# Editing a minibinder against a SUKH-3 immunity protein

The binder covers a mixed surface on the SUKH-3 immunity protein from Ruminococcus. Target helices offer aromatic and aliphatic side chains bordered by carboxylates, while the neighbouring loops place two cysteines and a phenylalanine among more acidic residues.

Target sequence: MKIYDEEIKKVLIRSGWNEDRNYDISEYIALYKQYGYDIPIKVKEVLSAFCGLVLKIPCYRYWNYYRVTGKNPGSEDDFYYIIHIDPKYFFSENCAKSEWLEARTYAKDMAAFLKIKDVYPFGHIPSRDCCFLEFYIGENGEFIGADEGACYCFGSSFEEGIKKIMTSSDTDFECF

Starting minibinder, 73 residues: MSPKRRRNFIALAEAVLADPALSTAKQRATVRPLLDQVLAGETEYDDRQVRRVKIVLFKYKLLKFERDEREGQ

This is the structural model for those sequences.
């Protein structure tokens, strides 16, 4: 997968990515299909590049707040988004059939709201509180975030979405 | 949870509980325990419970949006 922005590339390399990474996603393709998803080429590209990684994405909005005000945010976690790329988080072998259908319907409703053909779960930010951020990739590689009752398209590509998250100009993601 | 996200969650969860025209009894029963935990300041949650609540909240927003459009909003 090609990443063009040098700063984004450095952030991803520090998280364990490299341009030649080609993770074997065949188990995930089967898992997605089992839960009603037929993943397209753009989603396969993102999964092949990033599955199994923990991405440590700087939050420059929080750094800028600290630089301007002098107020320390309190912990290192407030300066970074820690994104786990593990699709298995979204799927469970012991999941009741009604819960599975409900989750699939949620994804379709999200896609319809965002005017995207379909969206595919791929990552999340683990939290010790009610801050439950989940990430989806759209049919054409759109980078989507979902929180406590809202969803947002952060960019038309993975790289664009990561850049938006780093700069946090119009996201519901808050570092504080 | 950020203060903004906490406020938004509480407001939306309370709206679901207060609007039986757009929420079912099962949905309200799903939302209430998590709302109580958030109001109590708890910081560790069951991931499956949280996902079920998020789905209910999103559905409510879609239904409310449709109602508001139908009523000429």
């Amino acid at each position: 997968m090609k990443i063009y922005d040098e700063e984004i590339k450095k952030v991803l390399i520090r998280s364990g990515w490299n341009e030649d990474r080609n993770y074997d996603i065949s188990e995930y393709i089967a898992l997605y299909k089992q839960y009603g998803y037929d993943i397209p080429i753009k989603v396969k590209e993102v999964l092949s590049a990033f599955c199994g990684l923990v991405l440590k994405i700087p939050c420059y909005r929080y750094w800028n707040y600290y630089r301007v005000t002098g107020k320390n945010p309190g912990s290192e976690d407030d300066f970074y988004y820690i994104i786990h790329i593990d699709p298995k988080y979204f799927f469970s072998e012991n999941c009741a059939k009604s819960e599975w259908l409900e989750a699939r319907t949620y994804a379709k409703d999200m896609a319809a709201f965002l005017k995207i053909k379909d969206v595919y779960p791929f990552g999340h930010i683990p939290s010790r509180d009610c801050c439950f951020l989940e990430f989806y990739i759209g049919e054409n590689g759109e980078f989507i975030g979902a929180d406590e009752g809202a969803c947002y398209c952060f960019g038309s590509s993975f790289e664009e979405g990561i850049k938006k998250i780093m700069t946090s100009s119009d996201t519901d993601f808050e570092c504080f | 949870m950020s203060p903004k996200r906490r406020r938004n969650f509480i407001a939306l969860a309370e709206a679901v509980l207060a609007d039986p025209a757009l929420s079912t009894a099962k949905q309200r029963a799903t939302v209430r325990p998590l709302l109580d935990q958030v109001l109590a300041g708890e910081t560790e949650y069951d991931d499956r419970q949280v996902r079920r609540v998020k789905i209910v909240l999103f559905k409510y927003k879609l239904l409310k949006f449709e109602r508001d459009e139908r009523e000429g909003q």

Everything said here about structures and binding outcomes comes from computed predictions, not measurements. In the starting model, binder helix 3 runs from target Y89 past Y106 to F113, while helices 1 and 2 meet the target's loops. Each candidate is made from the running best, initially the starting design, and its edits carry forward only if predicted binding improves.

## Candidate 1: F58Y

Of the two, the running best and the F58Y variant, the better predicted binder is by far the running best. Binder F58, in helix 3, lies against target Y106, D109, M110, G149 and C151, whereas the variant cannot be placed reliably. Tyrosine adds only a hydroxyl, so this site probably lacks room or a hydrogen-bonding partner for it.

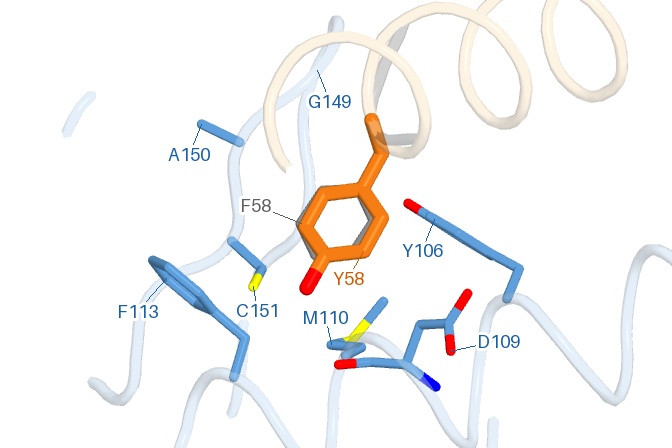
F58Y overlaid on the earlier pose near target Y106, D109, M110 and C151, with the old side chain gray, the new one orange and target residues blue. Each close-up shows one of several predicted models, with close polar atoms joined by dashes; the text follows the consensus of the predictions, so the two can differ.

## Candidate 2: V38T, D47G, L57R

For V38T, D47G and L57R together, the computed verdict is strongly detrimental. Binder V38 in helix 2 touches target C130; in helix 3, D47 meets target Y89 and L57 grazes target E148 and G149. No dependable complex emerges afterwards. Added polarity or a helix-loosening glycine could be responsible, but their effects cannot be separated.

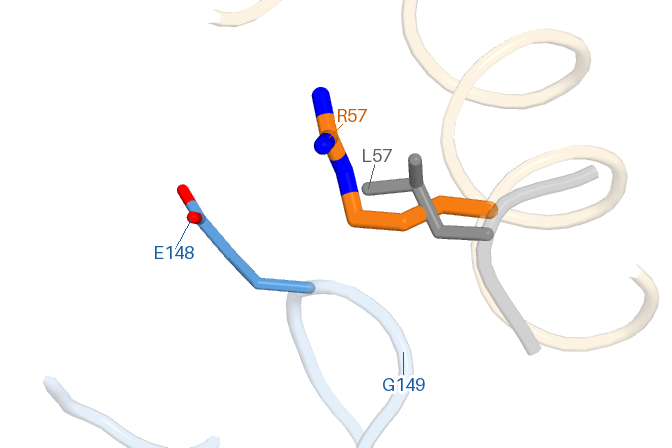
L57R beside target E148 and G149.

## Candidate 3: R5F, I55Q, K59N

Carrying R5F, I55Q and K59N, the binder is predicted to be impaired relative to the running best. Binder R5 in helix 1 forms a salt bridge with target E148; in helix 3, I55 rests on target A103 and Y106, and K59 brushes target D109. The variant's placement is uncertain. Removing positive charges and making a hydrophobic contact polar may both contribute.

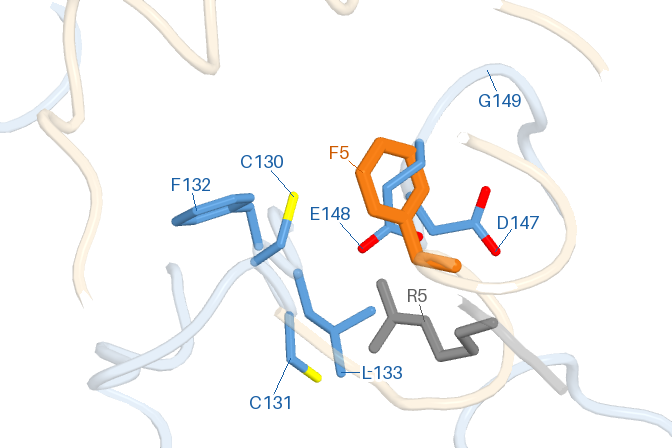
R5F overlaid on the earlier pose near target C131, D147 and E148.

## Candidate 4: K4N, L57F, K59M

Scoring K4N, L57F and K59M suggests much poorer predicted binding. Binder K4 in helix 1 pairs with target E174, while binder L57 and K59 only skim the surface. The variant has no well-defined binding mode. Losing two lysines plausibly weakens attraction to this acidic target, though the bulkier phenylalanine could also interfere.

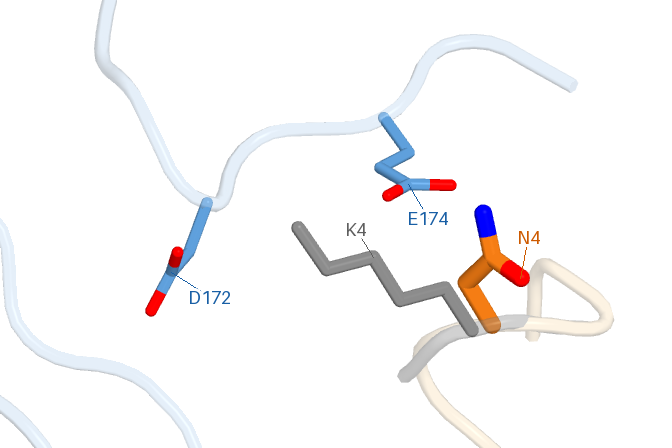
K4N overlaid on the earlier pose near target D172 and E174.

## Candidate 5: L62V

Between the running best and the L62V variant, the running best is expected to bind better. Binder L62, in helix 3, reaches target D109 and F113; with valine, the model is too uncertain to assign contacts. Valine is shorter and less comfortable in a helix, so it may fail to reach that patch.

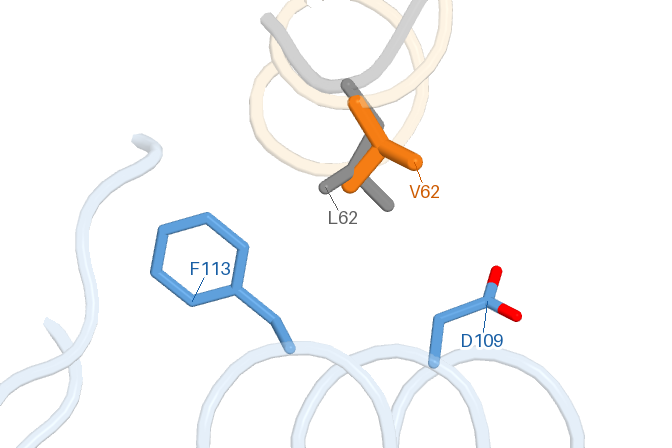
L62V beside target D109 and F113.

## Candidate 6: Y45F

The computed verdict on Y45F is beneficial, and the variant becomes the running best. In a binder loop, F45 keeps tyrosine's contacts with target D129 and C130 and adds a backbone-to-backbone hydrogen bond with target R128. Binder M1 and F9 gain contact with target C131, although binder K54 stops packing against target F132. Removing the hydroxyl may let the ring and its loop settle more favorably.

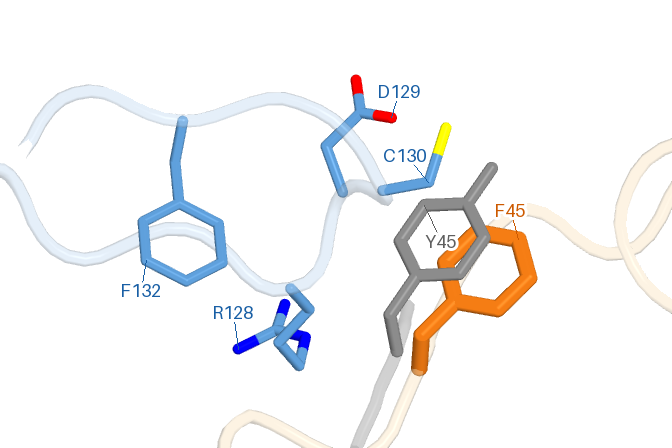
Y45F beside target R128, D129, C130 and F132.

## Candidate 7: D46A

With D46A, the binder is impaired in modelled binding relative to the running best. Neither residue at this loop position holds a steady target contact, yet binder F9 loses its contacts with target C130, C131 and E148. The effect appears indirect, and local contacts do not explain it.

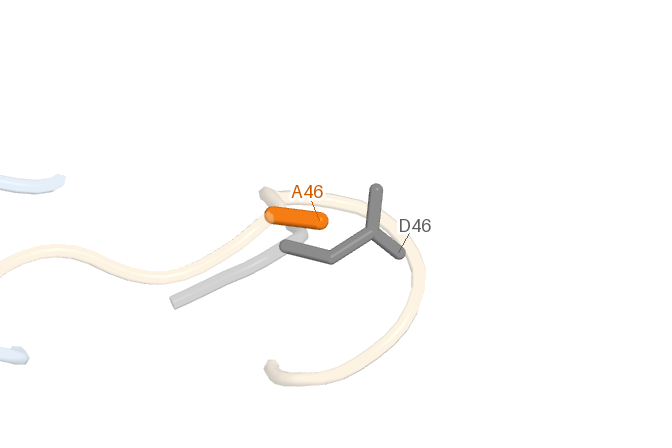
D46A, with no target residue near enough to draw.

## Candidate 8: R51H

Modelling R51H suggests much poorer binding. Binder R51, in helix 3, lies against target Y89 and F90 and forms a salt bridge with target E134. The variant finds no convincing placement. Histidine is shorter and mostly neutral, so it probably cannot both span the aromatic residues and pair with the carboxylate.

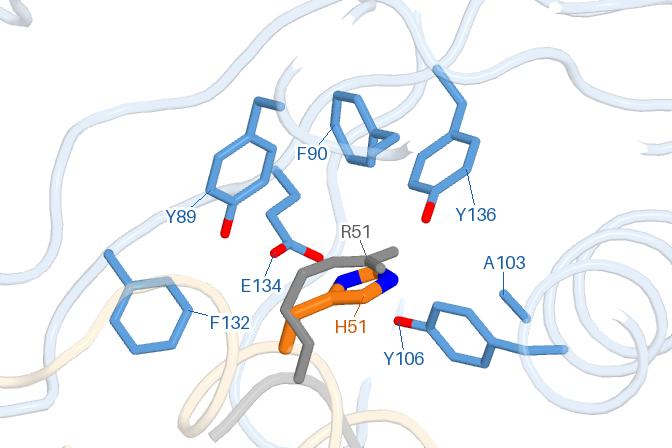
R51H among target Y89, F90, F132 and E134.

## Candidate 9: L12I

Of the running best and the L12I variant, the former is predicted to bind far better. Binder L12, in helix 1, scarcely reaches target E148 and G149, yet the variant's position on the target is unresolved. Such light contacts do not explain the loss; isoleucine's branching near the backbone might disturb the binder's own packing.

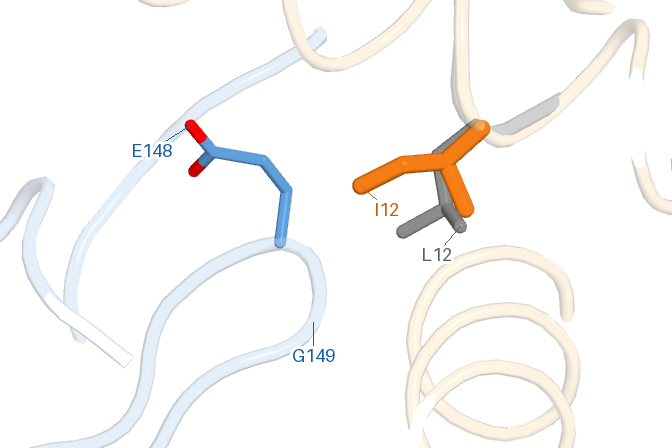
L12I overlaid on the earlier pose near target E148 and G149.

## Candidate 10: R5H, V50K, L57I

For R5H, V50K and L57I, the predicted verdict is strongly beneficial, and all three enter the running best. In helix 3, binder V50 touches target C130 and F132; K50 keeps the F132 contact and hydrogen-bonds to the backbone of target S127 and D129. Lysine seems suited to this loop, offering a hydrocarbon stem to the ring and an amine to backbone carbonyls.

Binder H5 exchanges arginine's salt bridges to target D147 and E148 for packing against target C131 and C175, while binder I57 stays peripheral. Binder R51 and K54 also gain packing against target F132, though a few contacts elsewhere lapse. No single edit can take the credit.

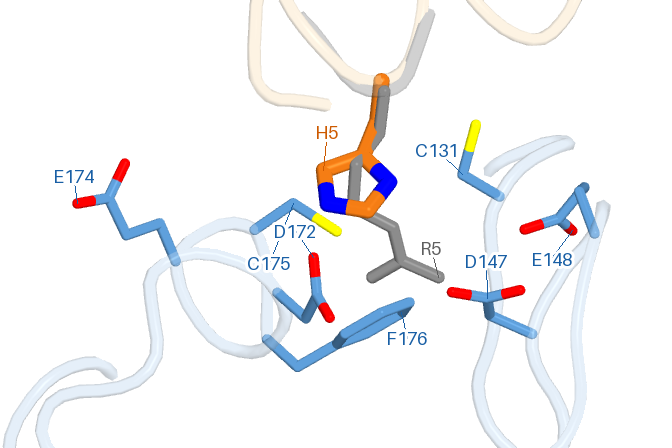
R5H among target C131, D147, E148, E174 and C175.

## Candidate 11: F9I, R51V, I57E

Carrying F9I, R51V and I57E, the binder is severely impaired in predicted binding. Binder F9 in helix 1 covers target C130, C131 and E148, and binder R51 pairs with target E134. The new complex is unreliable. The edits remove a ring and a salt bridge and put a negative charge at binder position 57, near target E148; any of these could hurt.

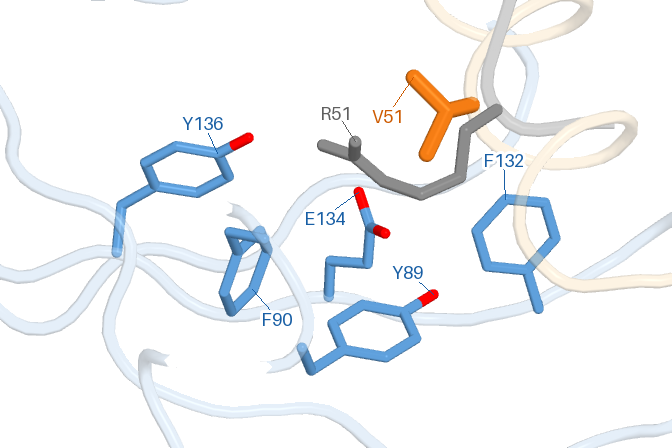
R51V overlaid on the earlier pose near target Y89, F132 and E134.

## Candidate 12: L62S

Scoring L62S points to poorer predicted binding. Binder L62 leans on target D109 and F113, whereas serine makes no lasting contact. Together with the valine result, this suggests that the position needs leucine's reach as well as its nonpolar character.

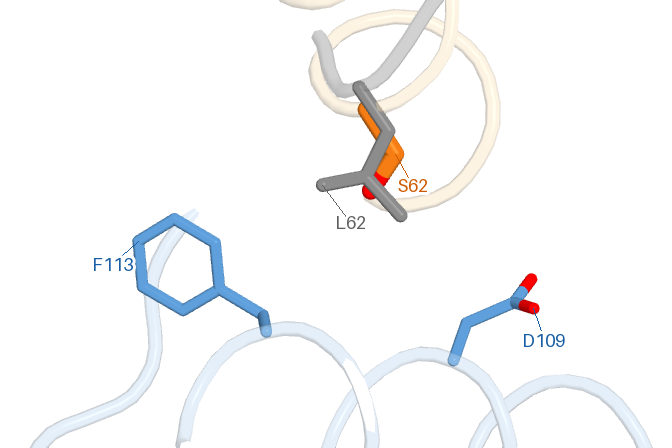
L62S beside target D109 and F113.

## Candidate 13: F9Y, F58V, L62F

Between the running best and the variant with F9Y, F58V and L62F, the prediction heavily favors the running best. Binder F9 sits on the target's cysteine pair, F58 on the patch around target Y106 and M110, and L62 on target F113. No trustworthy arrangement remains. The replacements are still largely hydrophobic, so shape probably matters at one or more of these sites.

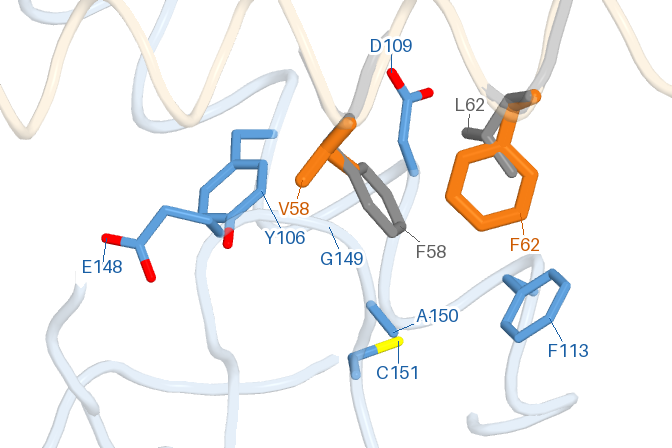
F58V and L62F overlaid on the earlier pose near target Y106, D109, F113 and C151.

## Candidate 14: D46A

On the present running best, the computed verdict for D46A is beneficial, and the edit is kept. The loop position still has no steady target contact, but binder S2 gains a hydrogen bond to target E174 and binder N8 settles against target E148. The same edit is unfavorable in candidate 7, before R5H, V50K and L57I, so its effect appears to depend on the surrounding sequence, perhaps through the seating of helix 1.

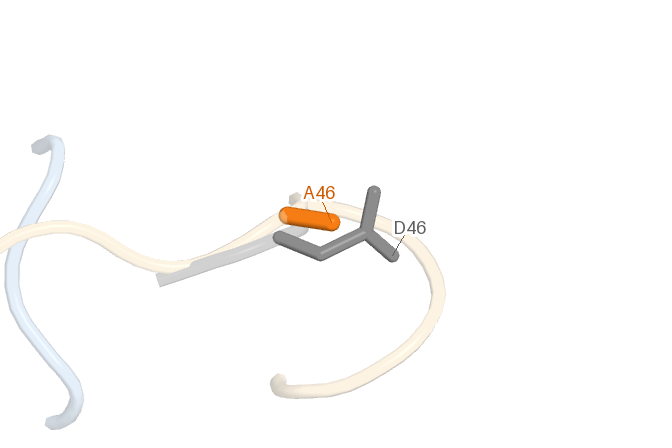
D46A, with no target residue within drawing range.

## Candidate 15: N8D, L12S, L62N

With N8D, L12S and L62N, the binder is expected to be greatly impaired relative to the running best. Binder N8 and L12 in helix 1 both touch target E148, N8 with a hydrogen bond, and binder L62 meets target F113. The variant cannot be positioned with confidence. Aspartate may repel target E148, and replacing both leucines removes nonpolar surface.

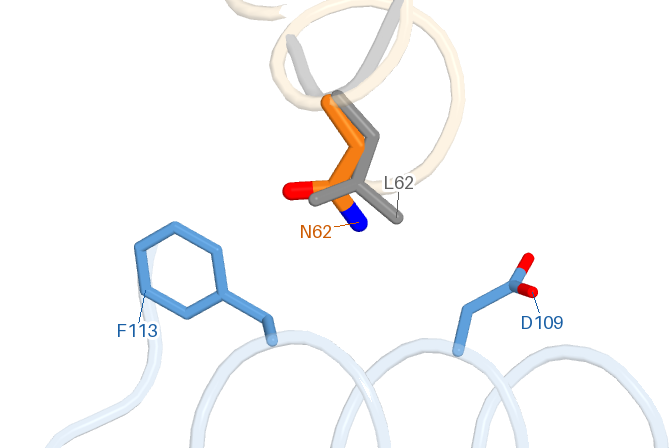
L62N overlaid on the earlier pose near target D109 and F113.

## Candidate 16: F45K

Modelling F45K indicates much poorer binding. Lysine loses the binder loop's contacts with target D129 and C130 and its backbone hydrogen bond to target R128. Binder S2 and H5 also lose hydrogen bonds, and new contacts from binder K50 and F58 do not compensate. Since both tyrosine and phenylalanine maintain the packing, a ring seems more useful here than a positive charge.

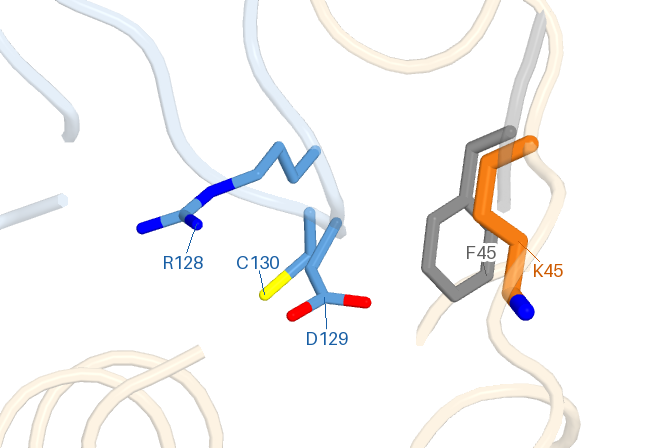
F45K beside target R128, D129 and C130.

## Candidate 17: V38A

Of the two, the running best and the V38A variant, the running best is much the better predicted binder. Binder V38 reaches from helix 2 to target C130, and alanine loses that contact. Hydrogen bonds from binder S2 to target E174, and from binder H5 and N8 to target E148, also disappear. Valine's bulk may therefore brace a wider stretch of the interface.

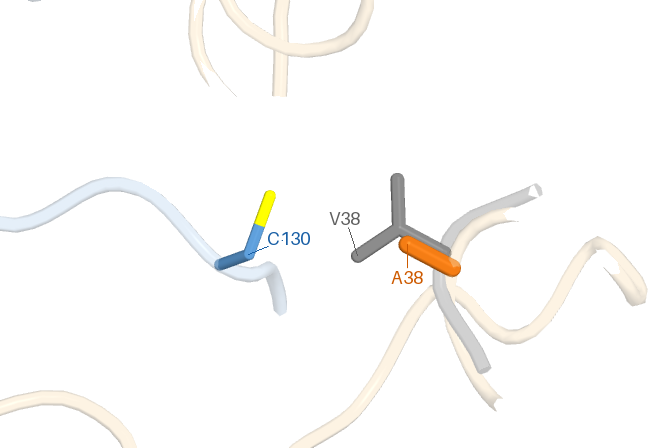
V38A beside target C130.

## Candidate 18: M1Y, K4Y, K50M

For M1Y, K4Y and K50M, the computed verdict is strongly detrimental. The binder's terminal M1 lies along target D129, C130 and C131, its K4 pairs with target D172, and its K50 bonds to the target's loop backbone. The variant yields no credible complex. Methionine cannot donate lysine's side-chain hydrogen bonds, but either tyrosine may also contribute to the loss.

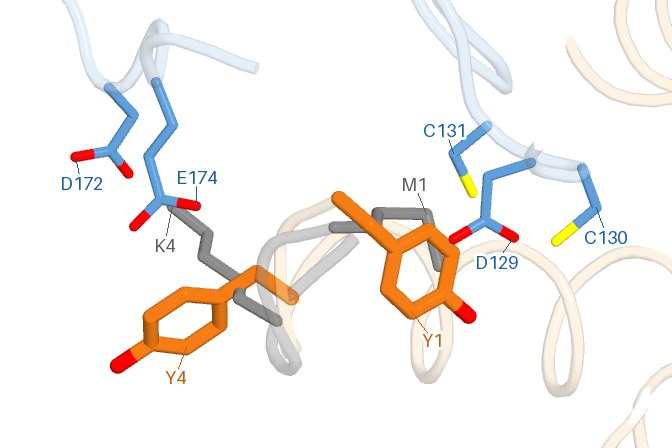
M1Y and K4Y overlaid on the earlier pose near target D129, C130, C131, D172 and E174.

## The resulting design and what the target favors

The overall best is candidate 14, which carries R5H, Y45F, D46A, V50K and L57I and is predicted to bind far better than the starting design.

Final sequence: MSPKHRRNFIALAEAVLADPALSTAKQRATVRPLLDQVLAGETEFADRQKRRVKIVIFKYKLLKFERDEREGQ

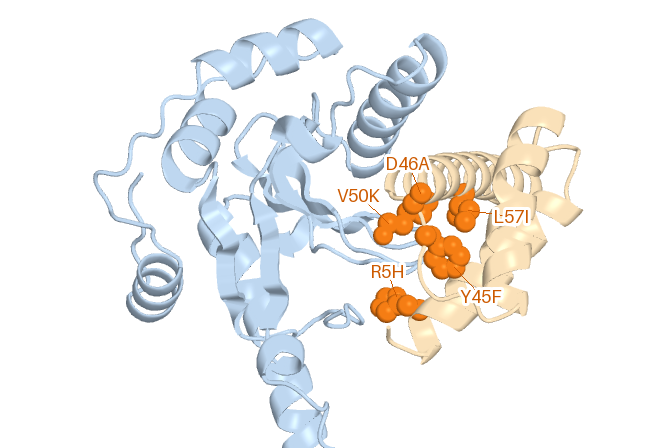
The whole final complex, with the target pale blue, the binder pale orange and side chains that differ from the start as orange spheres.

The predictions favor closely fitted nonpolar side chains along binder helix 3: phenylalanine at 58 against target Y106 and M110, and leucine at 62 against target F113. Around target C130, they favor valine at binder position 38 and phenylalanine at 45. Binder F9 and I55 extend these patches, although neither is edited alone.

At the polar borders, the models favor long basic side chains, most clearly binder R51 facing target E134. Binder K50 and K54 bond to the target's backbone, while binder H5 and N8 offer hydrogen bonds to target E148, though their separate contributions are unknown. Alanine at binder position 46 helps only in the background containing H5, K50 and I57.

The changes to avoid, according to the predictions, are hydroxyls on the binder's rings at 45 and 58, lysine at 45, shorter side chains at 38, 51 and 62, and isoleucine at 12. On this surface, even a chemically conservative edit can be costly when it alters reach or shape.